# Editing a minibinder against a GlxA-family regulator

The target came from a *Nonomuraea* GlxA-family transcriptional regulator with an amidase domain: MAAVAMDGVSAFAPGGGDSSLTGVIDWLLANLDRPVSIGELARRALMSERTFNRRFKAVTGTTPYSWLLTRRLERAAALLETTEPSVEKVARRVGYNTVAVFRQQFTKRHGIGPRAYRMKFRQE

The starting design was a 73-residue minibinder: MTSKEIERLVKKVMSSEDGKKIKKLLEEGSKSGAKEAFRILRKYLSKKQAATVLEFLLIENDSLDPSLFNFEE

This is the structural model for those sequences.
Amino acid sequence: MAAVAMDGVSAFAPGGGDSSLTGVIDWLLANLDRPVSIGELARRALMSERTFNRRFKAVTGTTPYSWLLTRRLERAAALLETTEPSVEKVARRVGYNTVAVFRQQFTKRHGIGPRAYRMKFRQE
Amino acid sequence: MTSKEIERLVKKVMSSEDGKKIKKLLEEGSKSGAKEAFRILRKYLSKKQAATVLEFLLIENDSLDPSLFNFEE
């Protein structure tokens, strides 16, 4: 149960599809480093791609790929805070093919580059 | 390669005569379309620059998880 459950809502029991969608979201959170396609996600949710995209945006406020990239950048920040691998290795571990794009996206999201972020948040 | 360099290269390619073709290929959301877009990018860019620009465009186009694409192929 995510932050929504904090409001005392014990479960989501929609008349269709939403438990399948919640399951895919949970799976994505556990598998952020794995390449995915909309077709695969829709299949896991037992939906067409069009329905999946529509419902995903209704629930999360954004598209599946944009949502995934945001979660990957958040995971990257955590790795920079808590582990030793280089910025390049962190980038690859969270699914970026090029460190240049990772740095650009990370800086856009966090306001500072990944190396500076690591130095600032490591307290040493 | 800086964010400014990425943006400059993207603008160069997207304003070229191949820009619309690249956009169409990436909107298809397929790995094969992305590979073809890479080959076209190589007309304008080095291998490393093309890989960087492709990944940036895939993210901006929101049509394919960039991690599905292996630039080493």

The site spanned target helices and neighboring loops. From the binder's fourth helix, E55 hydrogen-bonded to target N97 and T98, F56 rested on Q104, and I59 met L69 and Q105. The binder's tail ran past target T63, Y65, V36 and P35.

All structures and binding effects here were computed, not measured. Each step edited the running best, and only improvements were carried forward.

## Step 1: T52L

The T52L variant's predicted interaction lost strength against the starting design. Threonine had grazed target T98, A100 and V101, while leucine pressed against the last two. Closer contact did not help, perhaps because this spot suits a small polar side chain.

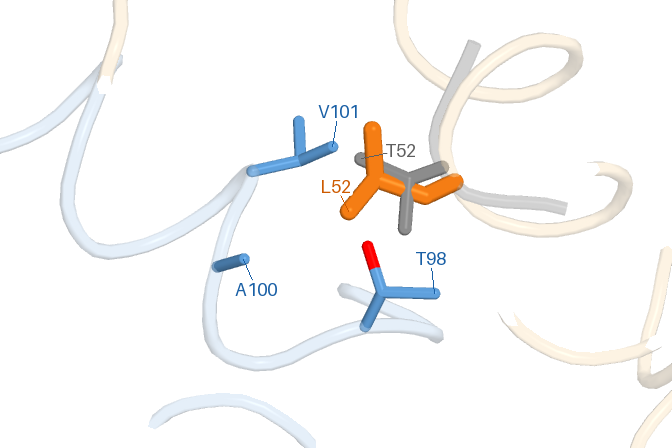
T52L beside target T98, A100 and V101, with the old side chain gray, the new one orange and target residues blue. Here and below, any dashes link polar atoms that lie close in one sampled model; the text counts only contacts that most of the models share.

## Step 2: I6L and S63F

As far as predicted binding went, I6L with S63F was detrimental. Binder position 6, on the first helix, traded target A100 for V101, and phenylalanine only brushed target Y65, as serine had. Binder E55 also lost contact with target Y96.

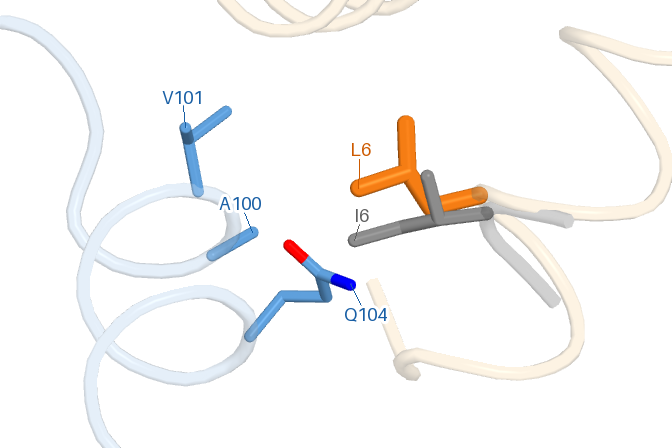
I6L near target A100, V101 and Q104.

## Step 3: D62G

Where D62G was made, modelled affinity slipped. This tail aspartate had hydrogen-bonded to target T63 and the S66 backbone. Glycine kept neither bond and may have loosened the tail, since binder F69 also lost its backbone bond to target N97.

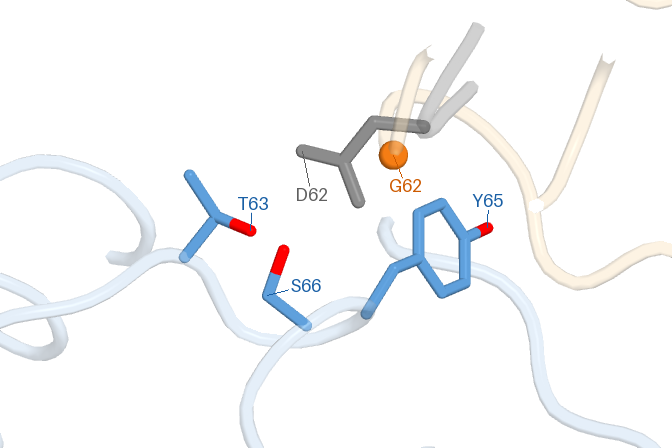
D62G beside target T63, Y65 and S66.

## Step 4: I59S and S67V

Taken together, I59S and S67V were predicted to strongly disfavor binding. Isoleucine had leaned on target L69 and Q105, and serine on P35 and G95, but the variant could not be placed reliably. Lost hydrophobic bulk at binder position 59 is one possible cause.

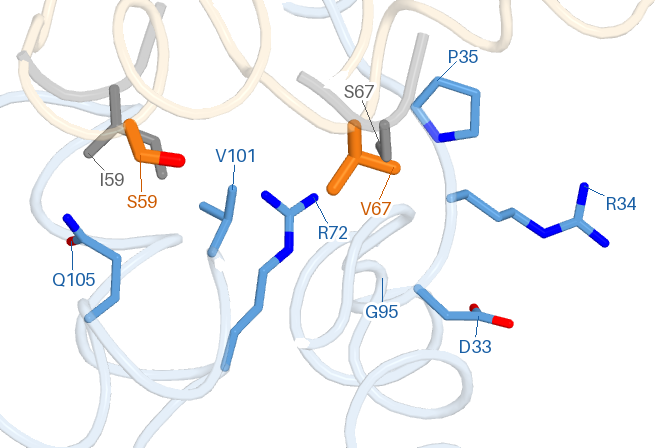
I59S and S67V with target P35, G95, V101 and Q105.

## Step 5: F56Y and L64M

In the computation, F56Y with L64M appeared to boost binding, making this the running best. Tyrosine kept an aromatic ring against target Q104, while flexible methionine settled onto target Y65, which leucine had hardly reached. Binder E60 also gained a salt bridge to target K108. Either edit, or both, could be responsible.

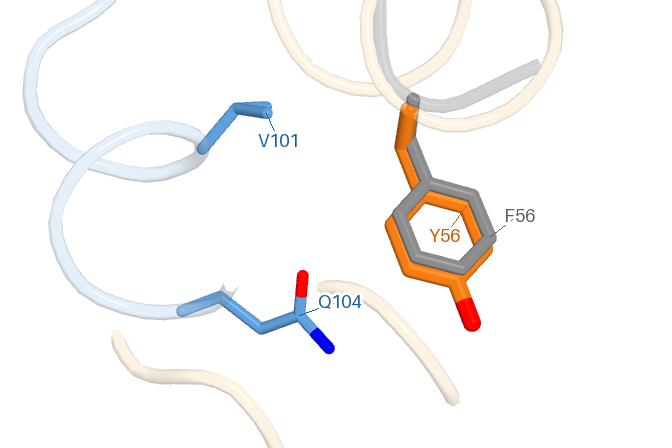
F56Y beside target V101 and Q104.

## Step 6: D65I

The D65I variant's modelled interaction was weaker than the running best's. Aspartate had touched target Y65, hydrogen-bonded to the V36 backbone and paired with positively charged R72. Isoleucine held no lasting contact, and losing those polar links probably outweighed new packing elsewhere.

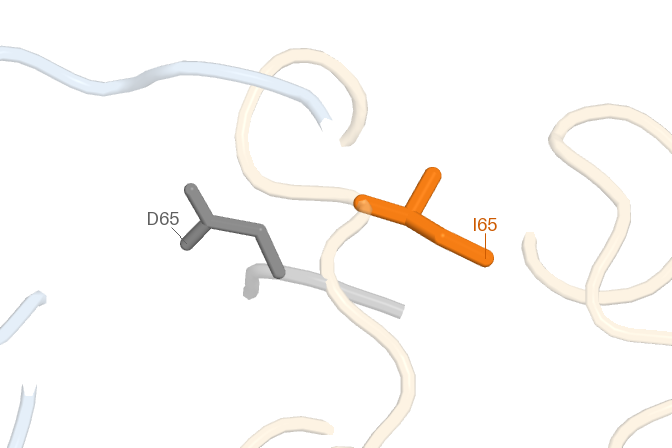
D65I, with the old binder laid onto the new pose.

## Step 7: P66D

For predicted binding, P66D was severely detrimental. Proline's backbone had hydrogen-bonded to target N97, whereas aspartate met target P35 and formed a salt bridge with R72. The pose shifted, and binder E55, E60 and D65 each lost an interaction, suggesting that rigid proline helped position the tail.

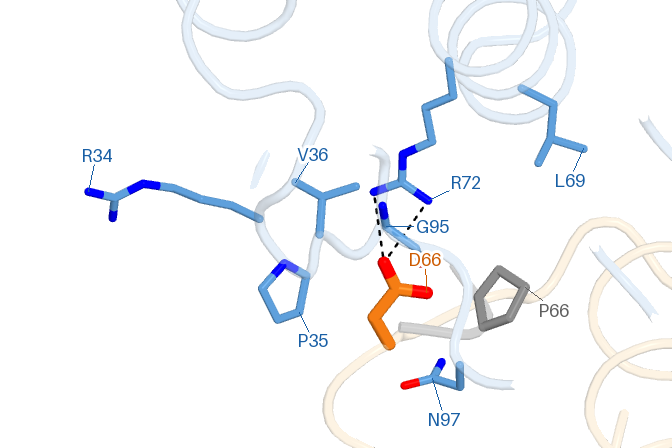
P66D among target P35, V36, R72 and N97.

## Step 8: Y56H, I59L and P66M

With Y56H, I59L and P66M, computed affinity plunged. The edits replaced the ring on target Q104, the isoleucine against L69, Y96 and Q105, and the proline bonded to N97. No trustworthy pose emerged to show which change mattered.

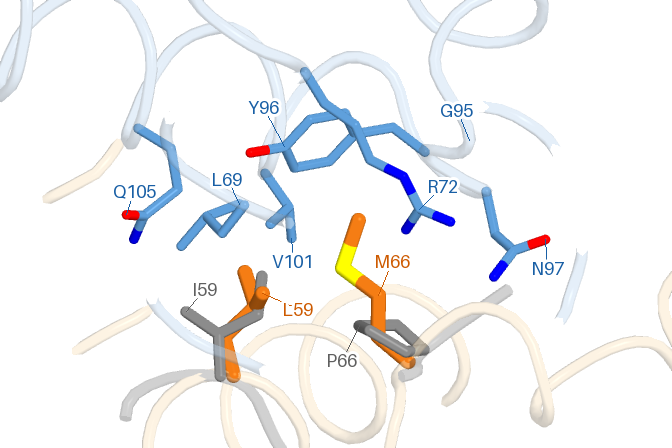
I59L and P66M with target L69, Y96, N97 and Q105.

## Step 9: Y56F, D65Y and L68N

As a group, Y56F, D65Y and L68N appeared to heavily disfavor modelled binding. Phenylalanine still lay on target Q104, but the new tyrosine lacked aspartate's bonds to target V36 and R72. Asparagine kept target P35 and gained a backbone bond to N97, giving up leucine's contacts with V36 and S37.

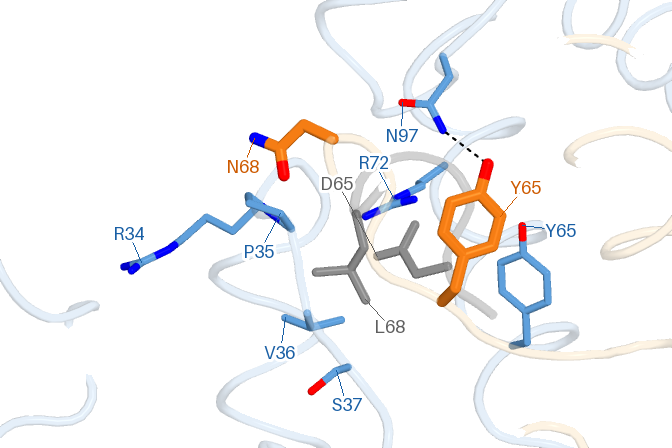
D65Y and L68N near target P35, V36, R72 and N97.

## Step 10: E55V, D62H and S67I

Per the predictions, E55V, D62H and S67I badly compromised binding. The original residues had bonded to target N97, T98 and T63 and rested on P35 and G95. Valine cannot reproduce glutamate's side-chain hydrogen bonds, a plausible cause, but the variant had no dependable pose to inspect.

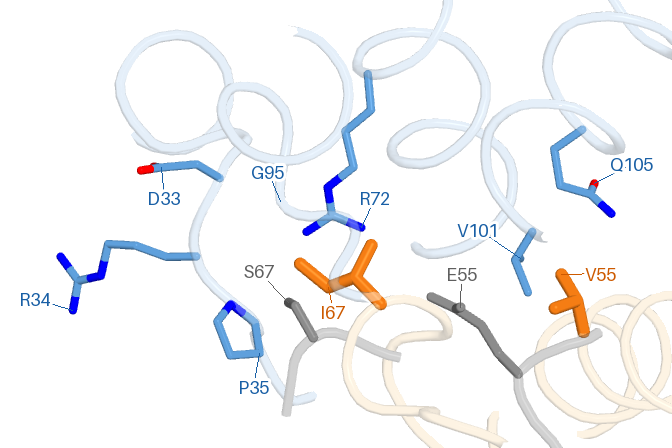
E55V and S67I with target P35, G95, V101 and Q105.

## Step 11: S63I, D65I and L68N

The predicted interaction of the S63I, D65I and L68N variant gained strength, and it became the running best. The new residues only skimmed the target: I63 at Y65, like the serine before it, I65 at V36 and S37, and N68 at P35 and N97. The salt bridge to target R72 and leucine's packing were gone.

However, binder M64 now reached target V36 and L41, and binder I59 reached Y65, so hydrophobic packing may have compensated. D65I alone had hurt, a reminder that an edit's value can depend on its neighbors.

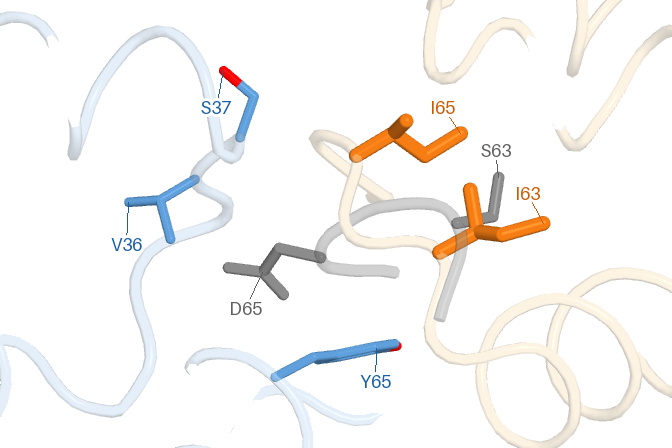
D65I and S63I near target V36, S37 and Y65, with the old binder laid onto the new pose.

## Step 12: T52S, I59P and F69Y

As far as modelled binding went, T52S, I59P and F69Y were highly detrimental. Binder T52 and F69 had made little or no contact, whereas I59 had sat against target Y65, L69 and Q105. Proline may have disrupted that packing and its own helix, though the resulting pose was uncertain.

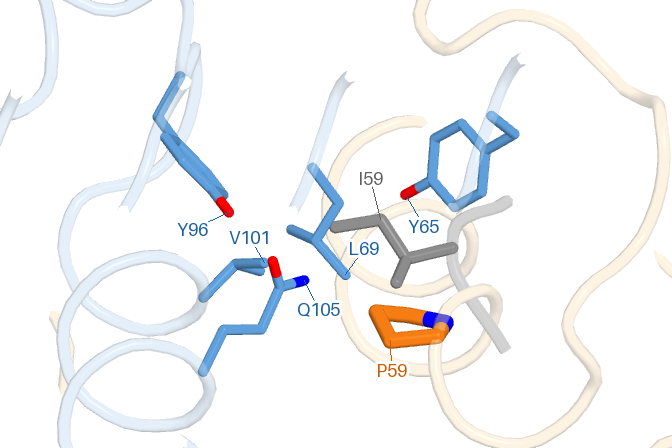
I59P beside target Y65, L69 and Q105.

## Step 13: Y56K and M64F

Where Y56K and M64F were made, predicted affinity fell sharply. Lysine stayed on target Q104 and added a hydrogen bond. Phenylalanine occupied much of methionine's patch, losing target I38 but adding S37 and L68. These contacts do not explain the drop.

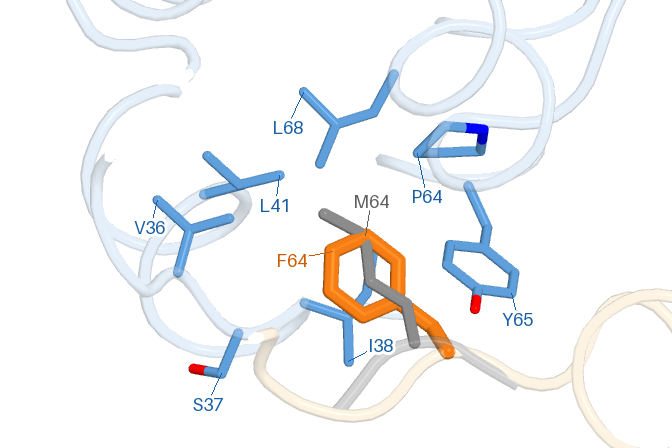
M64F among target V36, I38, L41, Y65 and L68.

## Step 14: S67T

Taken on its own, S67T appeared to favor computed binding, and it joined the running best. Serine had hydrogen-bonded to target N97, while threonine merely brushed P35. The contacts leave the gain unexplained, although threonine's branching might steady the tail.

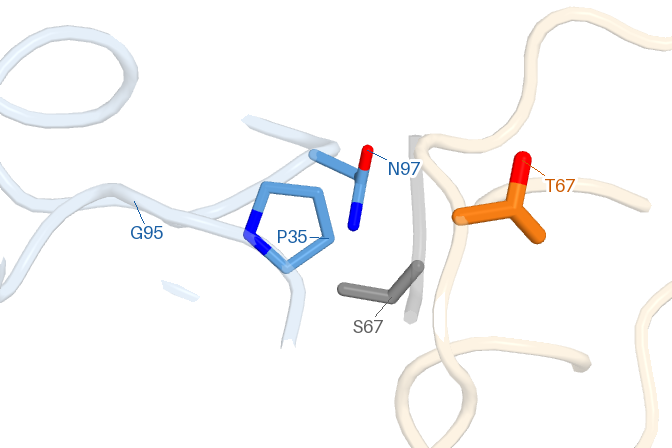
S67T near target P35, G95 and N97.

## Step 15: D62R and I65V

In the modelling, D62R with I65V appeared to compromise binding. Arginine lay against target Y65, abandoning aspartate's bond to T63, while valine stayed as peripheral as isoleucine. Binder I59 traded target L69 for Y96, and binder M64 lost L41.

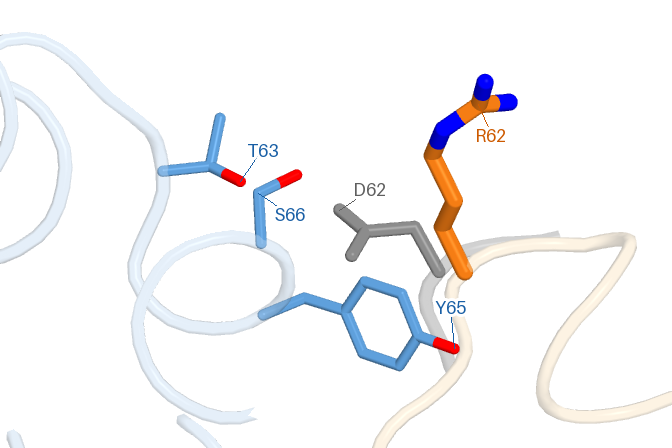
D62R beside target T63, Y65 and S66.

## Step 16: S3E, A37I and T52V

The variant with S3E, A37I and T52V lost predicted strength against the running best. Glutamate touched target Q104 as serine had, and binder position 37 remained off the interface. Valine sat more firmly on target T98 and A100, but binder E55 lost Y96. As with T52L, tighter packing here accompanied a poorer result.

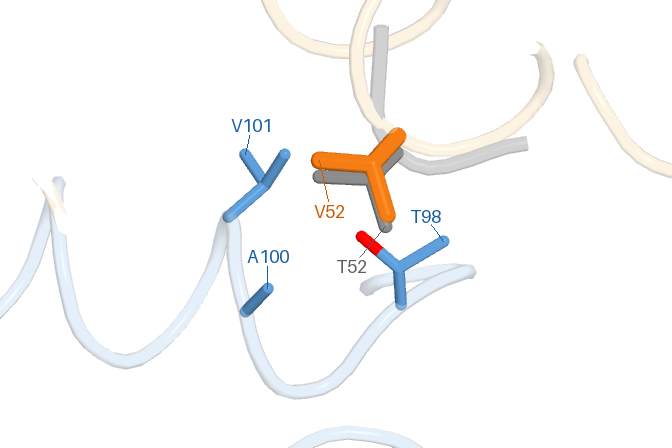
T52V beside target T98, A100 and V101.

## Step 17: K11R

For predicted binding, K11R was about neutral and was not kept. Neither side chain made sustained contact with the target, and the swap preserved the first helix's charge.

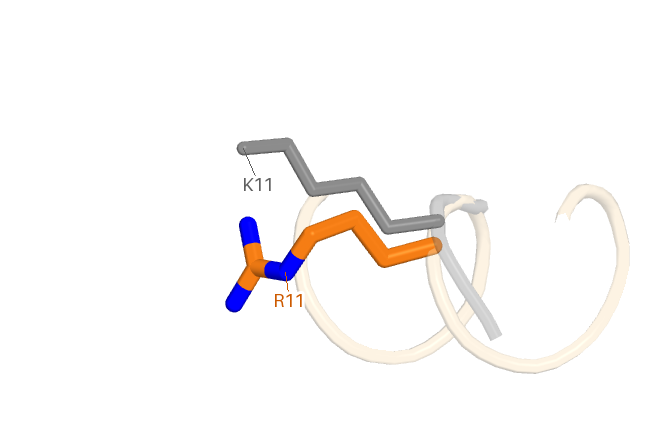
K11R, with no target residue close enough to draw.

## Step 18: E55T

With E55T, expected affinity dropped steeply. Glutamate had contacted target Y96, N97 and V101, hydrogen-bonding to the N97 and T98 backbones and the T98 side chain. Threonine retained only V101, probably because it lacks the reach and the carboxylate to engage that loop.

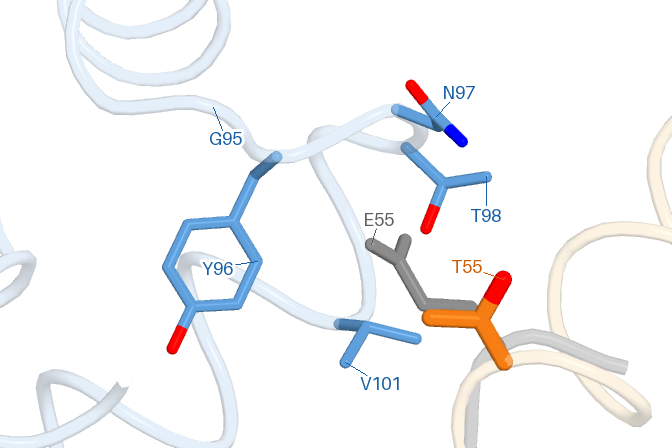
E55T beside target Y96, N97, T98 and V101.

## What this target wants from a binder

The overall best came from step 14 and carried F56Y, S63I, L64M, D65I, S67T and L68N: MTSKEIERLVKKVMSSEDGKKIKKLLEEGSKSGAKEAFRILRKYLSKKQAATVLEYLLIENDIMIPTNFNFEE

It was predicted to bind far better than the start, with a confidently modelled interface.

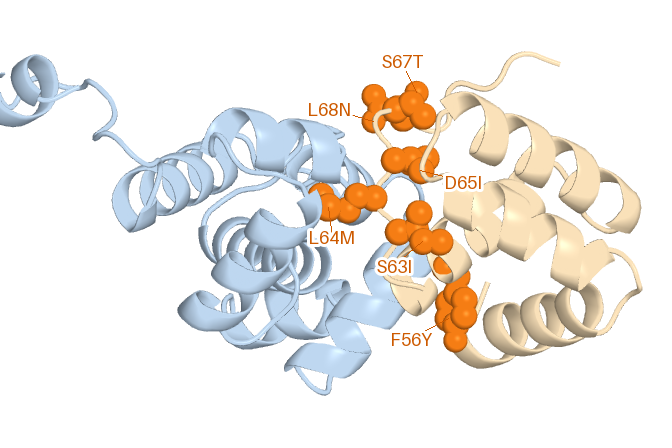
The final complex, with the target pale blue, the binder pale orange and side chains that differ from the start as orange spheres.

The predictions favor polar anchors at binder positions 55 and 62: a glutamate reaching the target's N97–T98 loop and an aspartate bonding to T63. Proline at 66 seems to shape the tail. Single edits support each of these choices.

They also favor hydrophobic packing, with isoleucine at 59 against target Y65, L69 and Q105, methionine at 64 among V36, I38, L41, P64 and Y65, and tyrosine at 56 on Q104. That evidence is less direct, because those positions only changed alongside others. At the margins, threonine is preferred at binder positions 52 and 67.

The predictions argue against shortening the acidic anchors, making position 52 more hydrophobic and, more tentatively, putting serine or proline at 59 or phenylalanine at 64. Giving up binder D65's salt bridge paid off only alongside other tail edits, and extra contacts alone were a poor guide to predicted binding.